Q: The target is an Fe2+/Zn2+ uptake regulation protein from Actinomycetota, with this sequence: MAAERRCGALKVATVIGKMRGRGFKTTPQRVAVLEALAADQHQSFDEIHARCPQVGMVTVYRTLDLLGEIGALRRLDLGDGPRYELAEDHHHHLLCESCGSISEFERCPIDESILEEMDFEVASHSLEIYGRCKLCR

The starting design is a 67-residue minibinder: RLQLADDLFLERDPDDGRWYLVLRKGGRTAREEAPPMMVENARAHARNSSYVQRLRAEMQELMDRQQ

Backbone model:
Amino acid sequence: MAAERRCGALKVATVIGKMRGRGFKTTPQRVAVLEALAADQHQSFDEIHARCPQVGMVTVYRTLDLLGEIGALRRLDLGDGPRYELAEDHHHHLLCESCGSISEFERCPIDESILEEMDFEVASHSLEIYGRCKLCR
Amino acid sequence: RLQLADDLFLERDPDDGRWYLVLRKGGRTAREEAPPMMVENARAHARNSSYVQRLRAEMQELMDRQQ
């Protein structure tokens, strides 16, 4: 079993919880789109739809819009069109101690294999890093 | 208004400001609200592309169900 498949399953359950917490129904079509989205990173619309061809294109787009509204979707522009992936439930902030600016970064620095050794199921985390921004260094 | 195929359009309704995917064929019209991400993607695709033809097919099914 690949670690990415396990990680994707965890992301799906977390996003379902977010949807329900915001009052959205978790229909089979929405779950299918969510699972397709979780299967890989940086997917084009066509790649997502190919993984859930039974779902109509308009429904896939409506689901992507919903996921963006609840903060569960990251959209990337890689020069050849928009790409999509599940946003991580992790909040990573860089806080400048000099000017007070706050920026975010997407890539999680936590090695998930360490947490697997602890037999712990992670739901979410938050990381705040303090220092000085590019302009204040 | 954007023309995606000979009979398929993205139109902004001036009354509600929303975008609609519209198929006009044989005097009939099928219309469905277009999600914002779909409108953005459609602008990036060539007219009559395979992407546009798949959208058209979904609208054709919608039109057929209204018969």
């Amino acid at each position: 079993m690949a670690a990415e498949r396990r990680c994707g399953a965890l992301k799906v359950a977390t996003v379902i919880g977010k949807m329900r917490g915001r009052g959205f129904k978790t229909t089979p079509q929405r779950v299918a789109v969510l699972e397709a989205l979780a299967a890989d990173q940086h997917q084009s619309f066509d790649e997502i739809h190919a993984r859930c061809p039974q779902v109509g294109m308009v429904t896939v787009y409506r689901t992507l819009d919903l996921l963006g509204e609840i903060g569960a979707l990251r959209r990337l522009d890689l020069g050849d069109g928009p790409r999509y992936e599940l946003a991580e439930d992790h909040h990573h902030h860089l806080l400048c101690e000099s000017c007070g600016s706050i920026s975010e970064f997407e890539r999680c620095p936590i090695d998930e294999s360490i947490l697997e050794e602890m037999d712990f199921e992670v739901a979410s985390h938050s990381l705040e890093i303090y220092g000085r921004c590019k302009l204040c260094r | 208004r954007l023309q995606l195929a000979d009979d398929l359009f993205l139109e902004r309704d001036p009354d509600d400001g929303r975008w609609y995917l519209v198929l006009r064929k044989g005097g009939r019209t099928a219309r469905e609200e277009a999600p914002p991400m779909m409108v953005e993607n459609a602008r990036a695709h060539a007219r009559n592309s395979s992407y546009v033809q798949r959208l058209r097919a979904e609208m054709q099914e919608l039109m057929d169900r209204q018969q």

What is the site like?

A: It is mostly helical, with some strand and loop. The target offers nonpolar surface at Phe45, Met57, Val58, Tyr61, Leu64 and Leu73, and charges at Asp46, Arg62, Asp65 and Arg75. All structures and binding outcomes here are computed, not measured.

Q: What happens when the binder gets Met38 to Tyr and Glu58 to Lys?

A: Predicted affinity decreases sharply, and the model cannot place the mutant reliably. Originally, Met38 rests against target Tyr61, while Glu58 accepts a hydrogen bond from the backbone of target Met57. Lysine's side chain cannot accept that bond, and tyrosine may be too bulky. The start remains the incumbent, the best design so far.

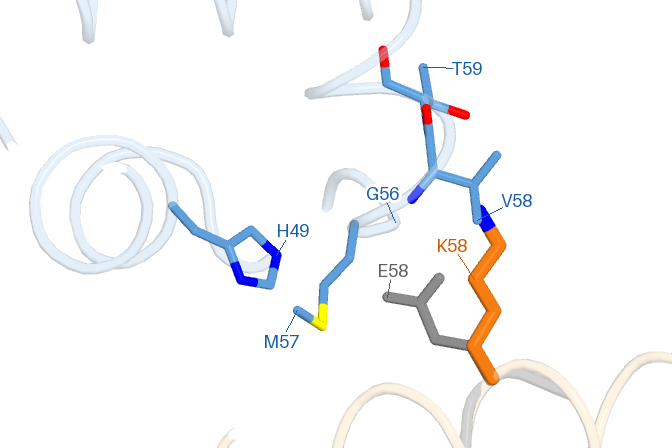
Glu58 to Lys, overlaid on the earlier pose near target Gly56, Met57 and Val58, with the old side chain gray, the new orange and target residues blue. Only one of the repeated predictions is pictured each time, with dashes for its possible hydrogen bonds; the discussion ignores those that don't recur across predictions.

Q: What about Arg1 to Met with Pro36 to Arg?

A: Predicted affinity increases, making this mutant the incumbent. In the binder's first helix, Pro36 leans on target Asp65, whereas Arg36 makes a backbone hydrogen bond to it, something proline cannot donate. Binder Asn41 also gains a hydrogen bond to target Tyr84. Loop position 1 has no lasting contact either way, but its contribution cannot be separated.

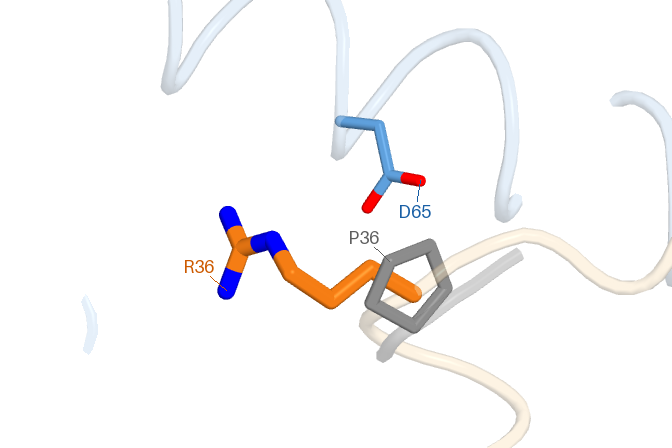
Pro36 to Arg beside target Asp65.

Q: And Tyr51 to Ile, Leu55 to Phe and Glu58 to Ile?

A: By the model, this mutant is far less likely to bind, and no dependable pose emerges. All three original residues contact target Met57 from the second helix. Tyr51 also hydrogen-bonds to target Tyr61, and Glu58 to the target backbone at Met57 and Val58. Isoleucine side chains cannot supply those bonds, which may explain the loss.

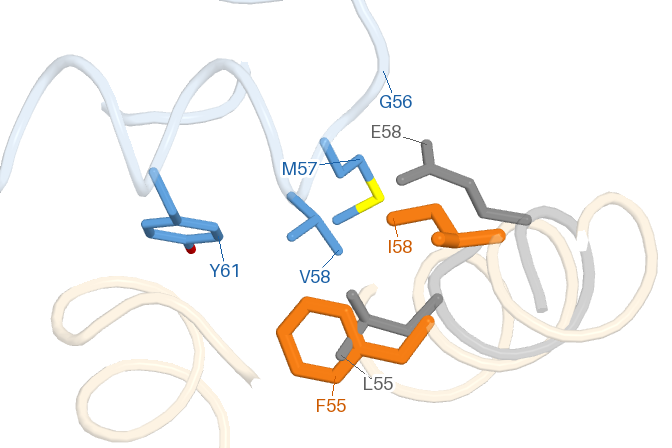
Glu58 to Ile and Leu55 to Phe, overlaid on the earlier pose near target Met57, Val58 and Tyr61.

Q: How does Ala5 to Leu fare?

A: Predicted affinity increases, and Leu5 joins the incumbent. Neither residue at this first-strand position keeps contact with the target, so the interface does not explain the gain. Leucine might support the binder's own fold.

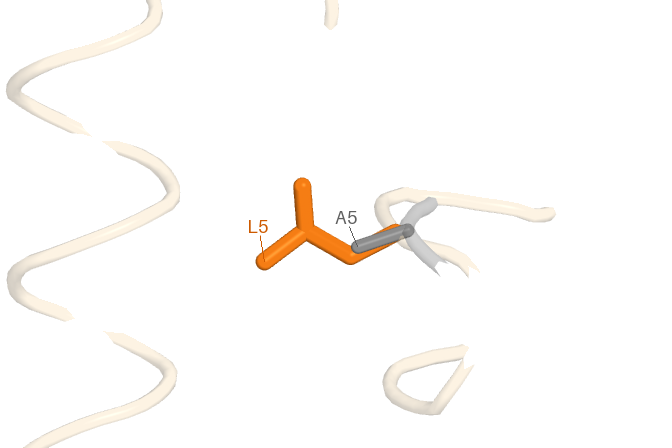
Ala5 to Leu, with no target residue near enough to draw.

Q: What follows from Pro35 to Gln and Leu55 to Phe?

A: A large decrease in predicted affinity, with no trustworthy placement. Pro35, in the loop before the first helix, nestles against target Val58, Tyr61 and Arg62, and Leu55 meets target Met57. Losing the rigid proline ring or crowding Met57 could each be responsible.

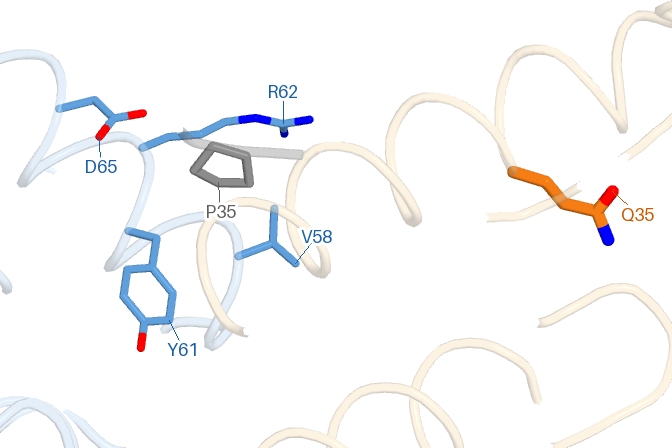
Pro35 to Gln, overlaid on the earlier pose near target Val58, Tyr61 and Arg62.

Q: What does Arg36 to Pro do alone?

A: It makes binding much less likely, by the model, so Arg36 stays. The backbone hydrogen bond to target Asp65 gives way to simple packing, and binder Glu32 loses its packing against target Arg62. Those contacts appear to matter in this sequence.

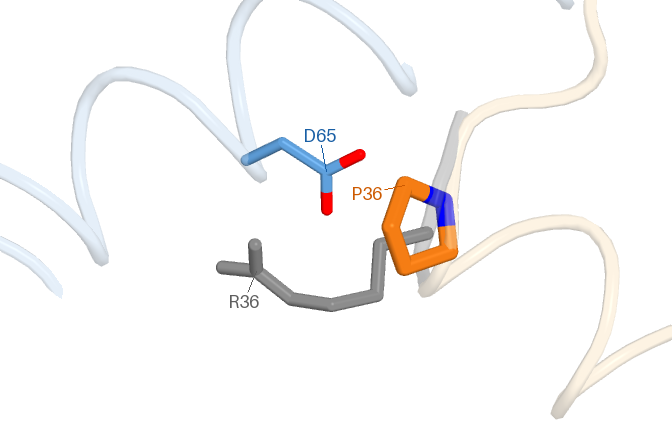
Arg36 to Pro beside target Asp65.

Q: How about Glu32 to Leu with Glu33 to Trp?

A: Predicted affinity decreases steeply, and the pose becomes uncertain. In the incumbent, these fourth-strand residues both hold target Arg62, Glu32 by a salt bridge and Glu33 by a backbone hydrogen bond. Hydrophobic replacements remove negative charge that probably suits this arginine.

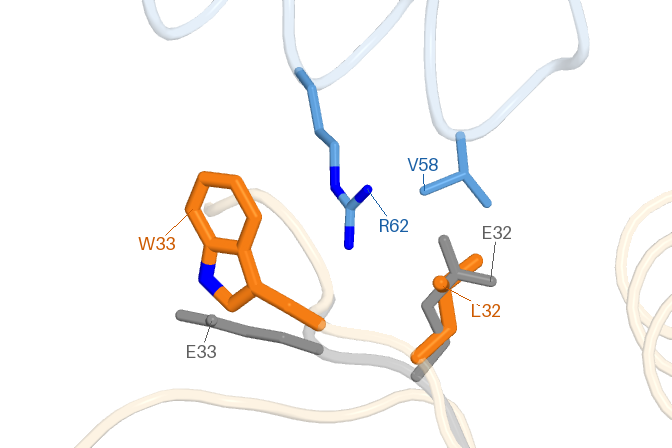
Glu32 to Leu and Glu33 to Trp near target Val58 and Arg62.

Q: And Glu33 to Asp with Asn48 to Ser?

A: The model finds this mutant less likely to bind. Asp33 keeps the charge but only grazes target Arg62, without the backbone hydrogen bond. Loop position 48 loses its faint contact with target Asp46. New packing between binder His45 and target Pro82 apparently does not compensate.

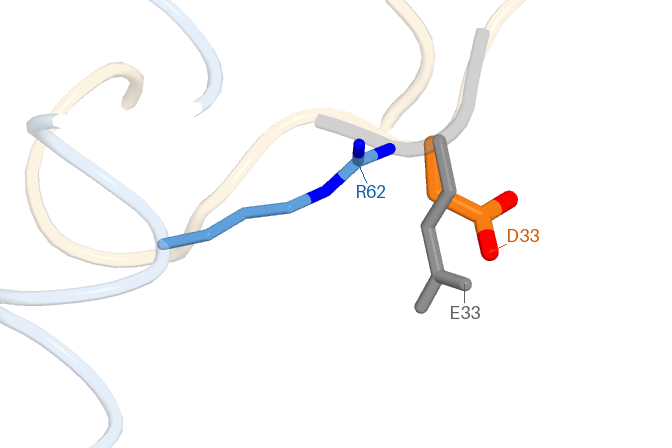
Glu33 to Asp beside target Arg62.

Q: What if Arg36 to Pro comes with Ala42 to Ser?

A: Predicted affinity is about unchanged, and the incumbent stands. Pro36 hardly reaches target Asp65, binder Met37 loses a backbone hydrogen bond to that residue, and binder Pro35 leaves target Val58. Position 42, in the first helix, has no stable contact before or after. The contacts do not explain why proline is tolerated here.

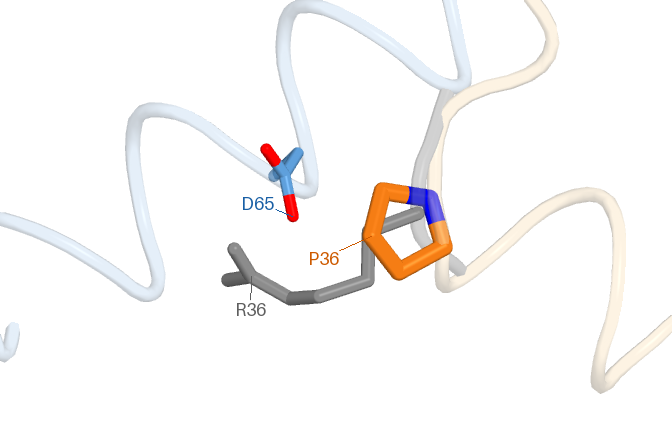
Arg36 to Pro, shown with target Asp65.

Q: What comes of Arg36 to Pro, Asn41 to Gly and Glu58 to Tyr?

A: Predicted affinity decreases. Hydrogen bonds to the target disappear at all three positions: from 36 to Asp65, from 41 to Tyr84, and from 58 to the backbone of Met57 and Val58. Tyr58 lies against target Gly56 and Val58, and binder Ala44 reaches target Pro82, but that packing seems insufficient.

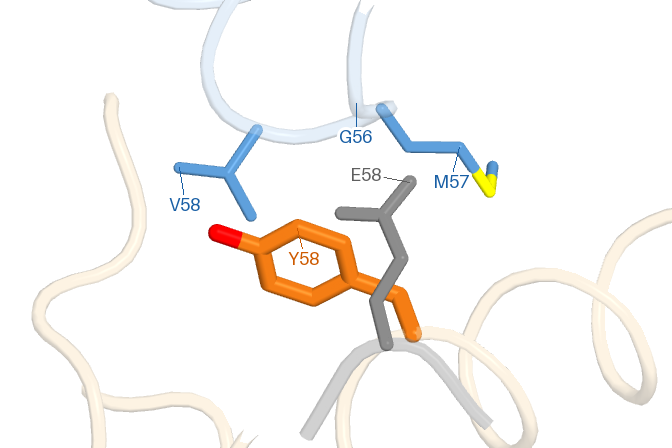
Glu58 to Tyr near target Gly56, Met57 and Val58.

Q: And Arg36 to Met, Tyr51 to Arg and Glu58 to Arg?

A: Binding becomes far less likely in the model, which settles on no convincing pose. The incumbent's Tyr51 sits among target Phe45, Met57 and Tyr61, a patch probably ill suited to a charge. Arginine at 58 also cannot accept the hydrogen bonds that glutamate does. The share of each replacement, including the one beside target Asp65, is unresolved.

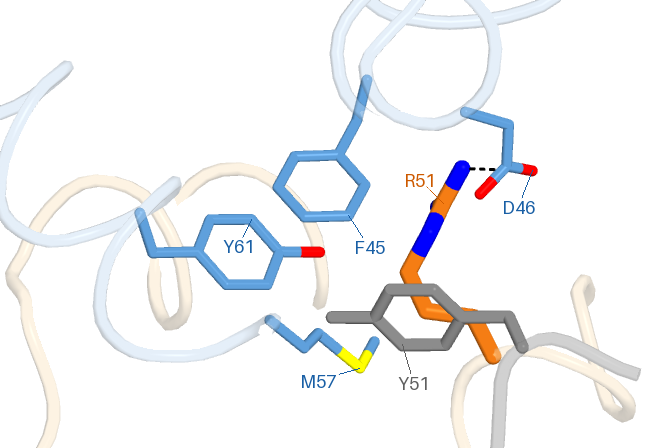
Tyr51 to Arg among target Phe45, Asp46, Met57 and Tyr61.

Q: What about Gln3 to Arg, Arg36 to Pro and Asn41 to Gly?

A: Predicted affinity increases greatly, and all three replacements enter the incumbent. Pro36 again rests on target Asp65. Gly41 gives up the hydrogen bond to target Tyr84 and just brushes target Tyr61, while binder Glu40 and Ala44 gain packing against target Pro82. Removing a side chain may let the first helix settle closer. Position 3, in the first strand, makes no steady contact either way.

The earlier mutant with Pro36 and Gly41 loses ground, however. It carries Tyr58 and lacks Arg3, so keeping Glu58, adding Arg3 or both could make the difference.

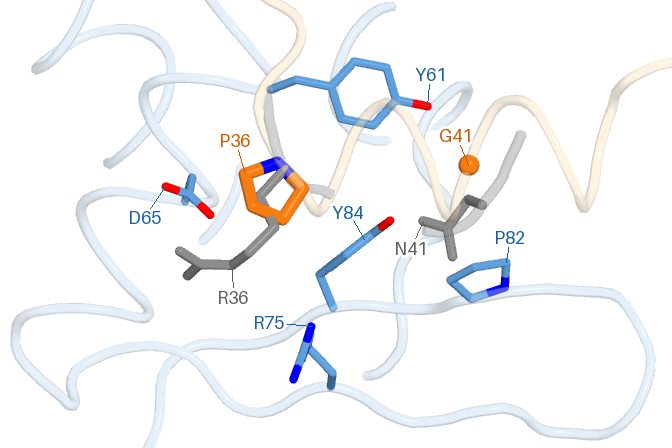
Asn41 to Gly and Arg36 to Pro near target Tyr61, Asp65, Pro82 and Tyr84.

Q: From there, what do Met38 to Val and Glu40 to Arg do?

A: They decrease predicted affinity severely, leaving no reliable pose. In the first helix, Met38 covers target Val58 and Tyr61, and Glu40 forms a salt bridge with target Arg75. Valine has less reach, and arginine would face a like charge, so either could disrupt the fit.

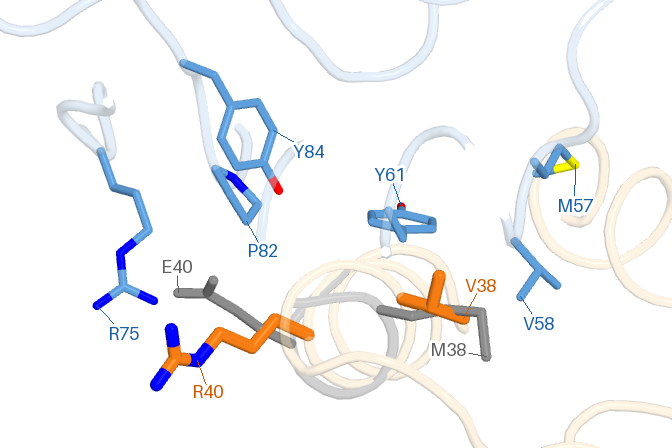
Glu40 to Arg and Met38 to Val, overlaid on the earlier pose near target Val58, Tyr61, Arg75 and Pro82.

Q: And Met37 to Lys?

A: This mutant is much less likely to bind, by the model. Met37 reaches from the first helix to target Leu64, Asp65, Leu73 and Arg75. Lysine occupies much the same place and even forms a salt bridge with Asp65, but burying a charge beside leucines probably costs more than that returns. Binder Ala44 also parts from target Pro82.

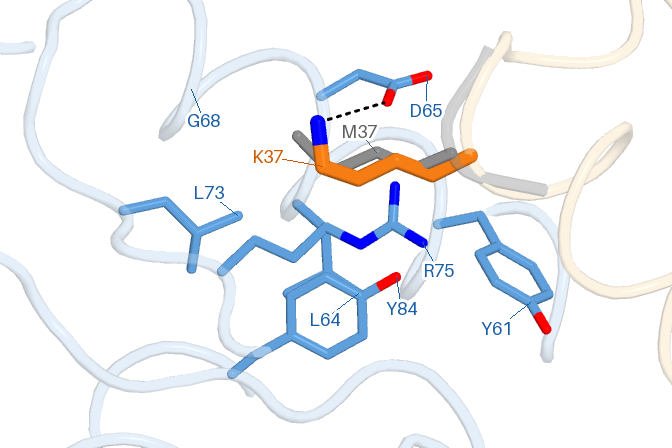
Met37 to Lys among target Tyr61, Leu64, Asp65, Leu73 and Arg75.

Q: How do Pro35 to Arg and Glu40 to Met fare?

A: Predicted affinity decreases substantially, and the binder shifts. Position 35 moves from target Tyr61 and Arg62 to Asp65. Met40 still touches target Pro82 but has no salt bridge to Arg75. Binder Glu33 loses its bond to target Arg62, and binder Met37 trades target Leu73 and Arg75 for Tyr61 and Tyr84. The original pair may help set the binder's orientation.

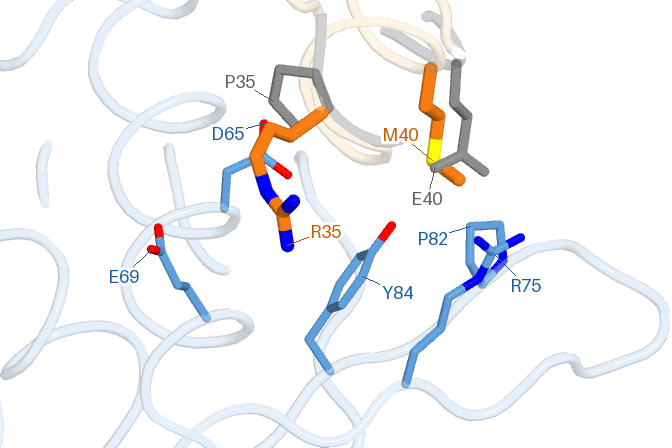
Pro35 to Arg and Glu40 to Met near target Asp65, Arg75 and Pro82, with the old binder overlaid on the new pose.

Q: What about Lys25 to Val and His45 to Gln?

A: Predicted affinity holds roughly level, so neither is kept. Position 25, in the third strand, has no persistent target contact. Position 45, in the first helix, swaps glancing contacts with target Asp80 and Pro82 for one with Asp46. Binder Asn48 gains a hydrogen bond to target Asp46, perhaps offsetting packing lost by binder Glu40 on target Pro82 and binder Arg54 on target Met57.

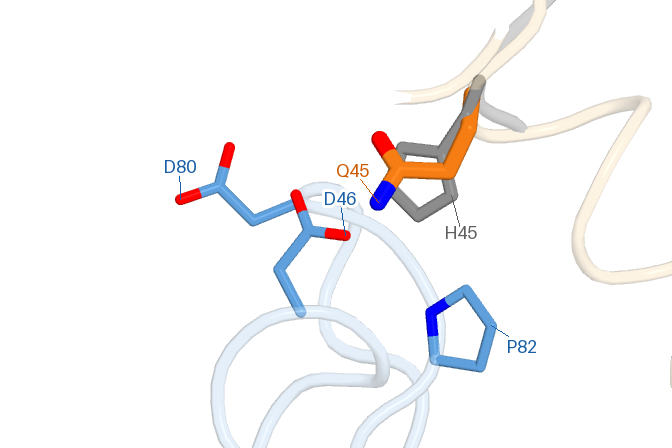
His45 to Gln near target Asp46, Asp80 and Pro82.

Q: And Pro35 to Ser, Gly41 to Ala and Gln60 to Lys?

A: The model makes binding far less likely. Ser35 gains a hydrogen bond to target Asp65 but leaves target Tyr61, which Ala41 now presses against. Binder Met37 again slips from target Leu73 and Arg75, and binder Glu40 loses target Pro82. The missing ring or the added methyl may displace the helix. Position 60, in the second helix, has no regular contact in either form.

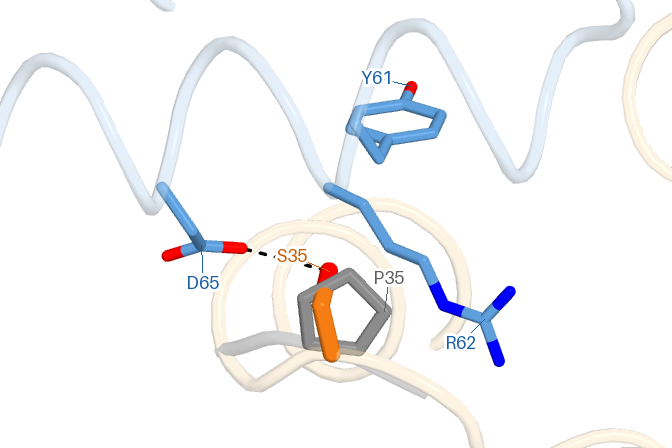
Pro35 to Ser near target Tyr61, Arg62 and Asp65.

Q: Which design is best overall?

A: The incumbent carrying Arg1 to Met, Gln3 to Arg, Ala5 to Leu and Asn41 to Gly, with position 36 back at proline. Its predicted affinity is far above the start's, and its interface is modelled with confidence.

Its sequence is: MLRLLDDLFLERDPDDGRWYLVLRKGGRTAREEAPPMMVEGARAHARNSSYVQRLRAEMQELMDRQQ

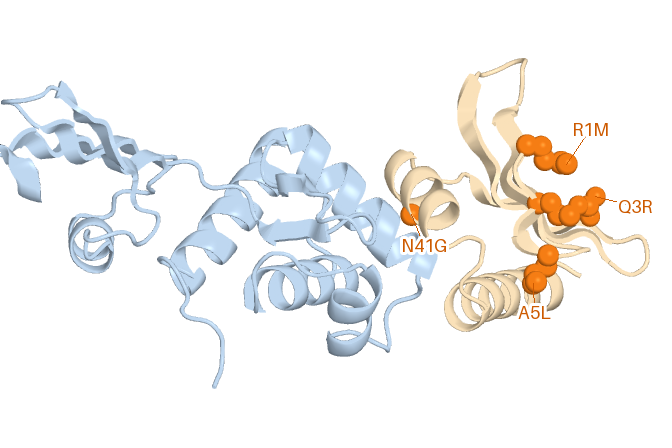
The final complex, with the target pale blue, the binder pale orange and side chains that differ from the start as orange spheres.

Q: What does this target want from a binder?

A: The predictions favor a nonpolar center. Binder Pro35 and Met38 cover the target helix around Tyr61, uncharged Met37 meets target Leu64 and Leu73, and aromatic Tyr51 joins Leu55 over target Met57.

Around that center they favor matched polar partners: binder Glu32 and the Glu33 backbone for target Arg62, Glu40 for target Arg75, and Glu58 for the target backbone at Met57 and Val58. Binder Arg54 pairs with target Asp46, though no mutant tests it. Glycine at binder position 41 suits the best combination, while the preference at 36 depends on the surrounding sequence. Positions off the interface can matter too, as Leu5 shows.

The predictions disfavor lysine at binder position 37. With less certainty about individual causes, since those replacements come in groups, they also argue against replacing Pro35, Met38 or Tyr51, or removing the acids at 32, 40 and 58.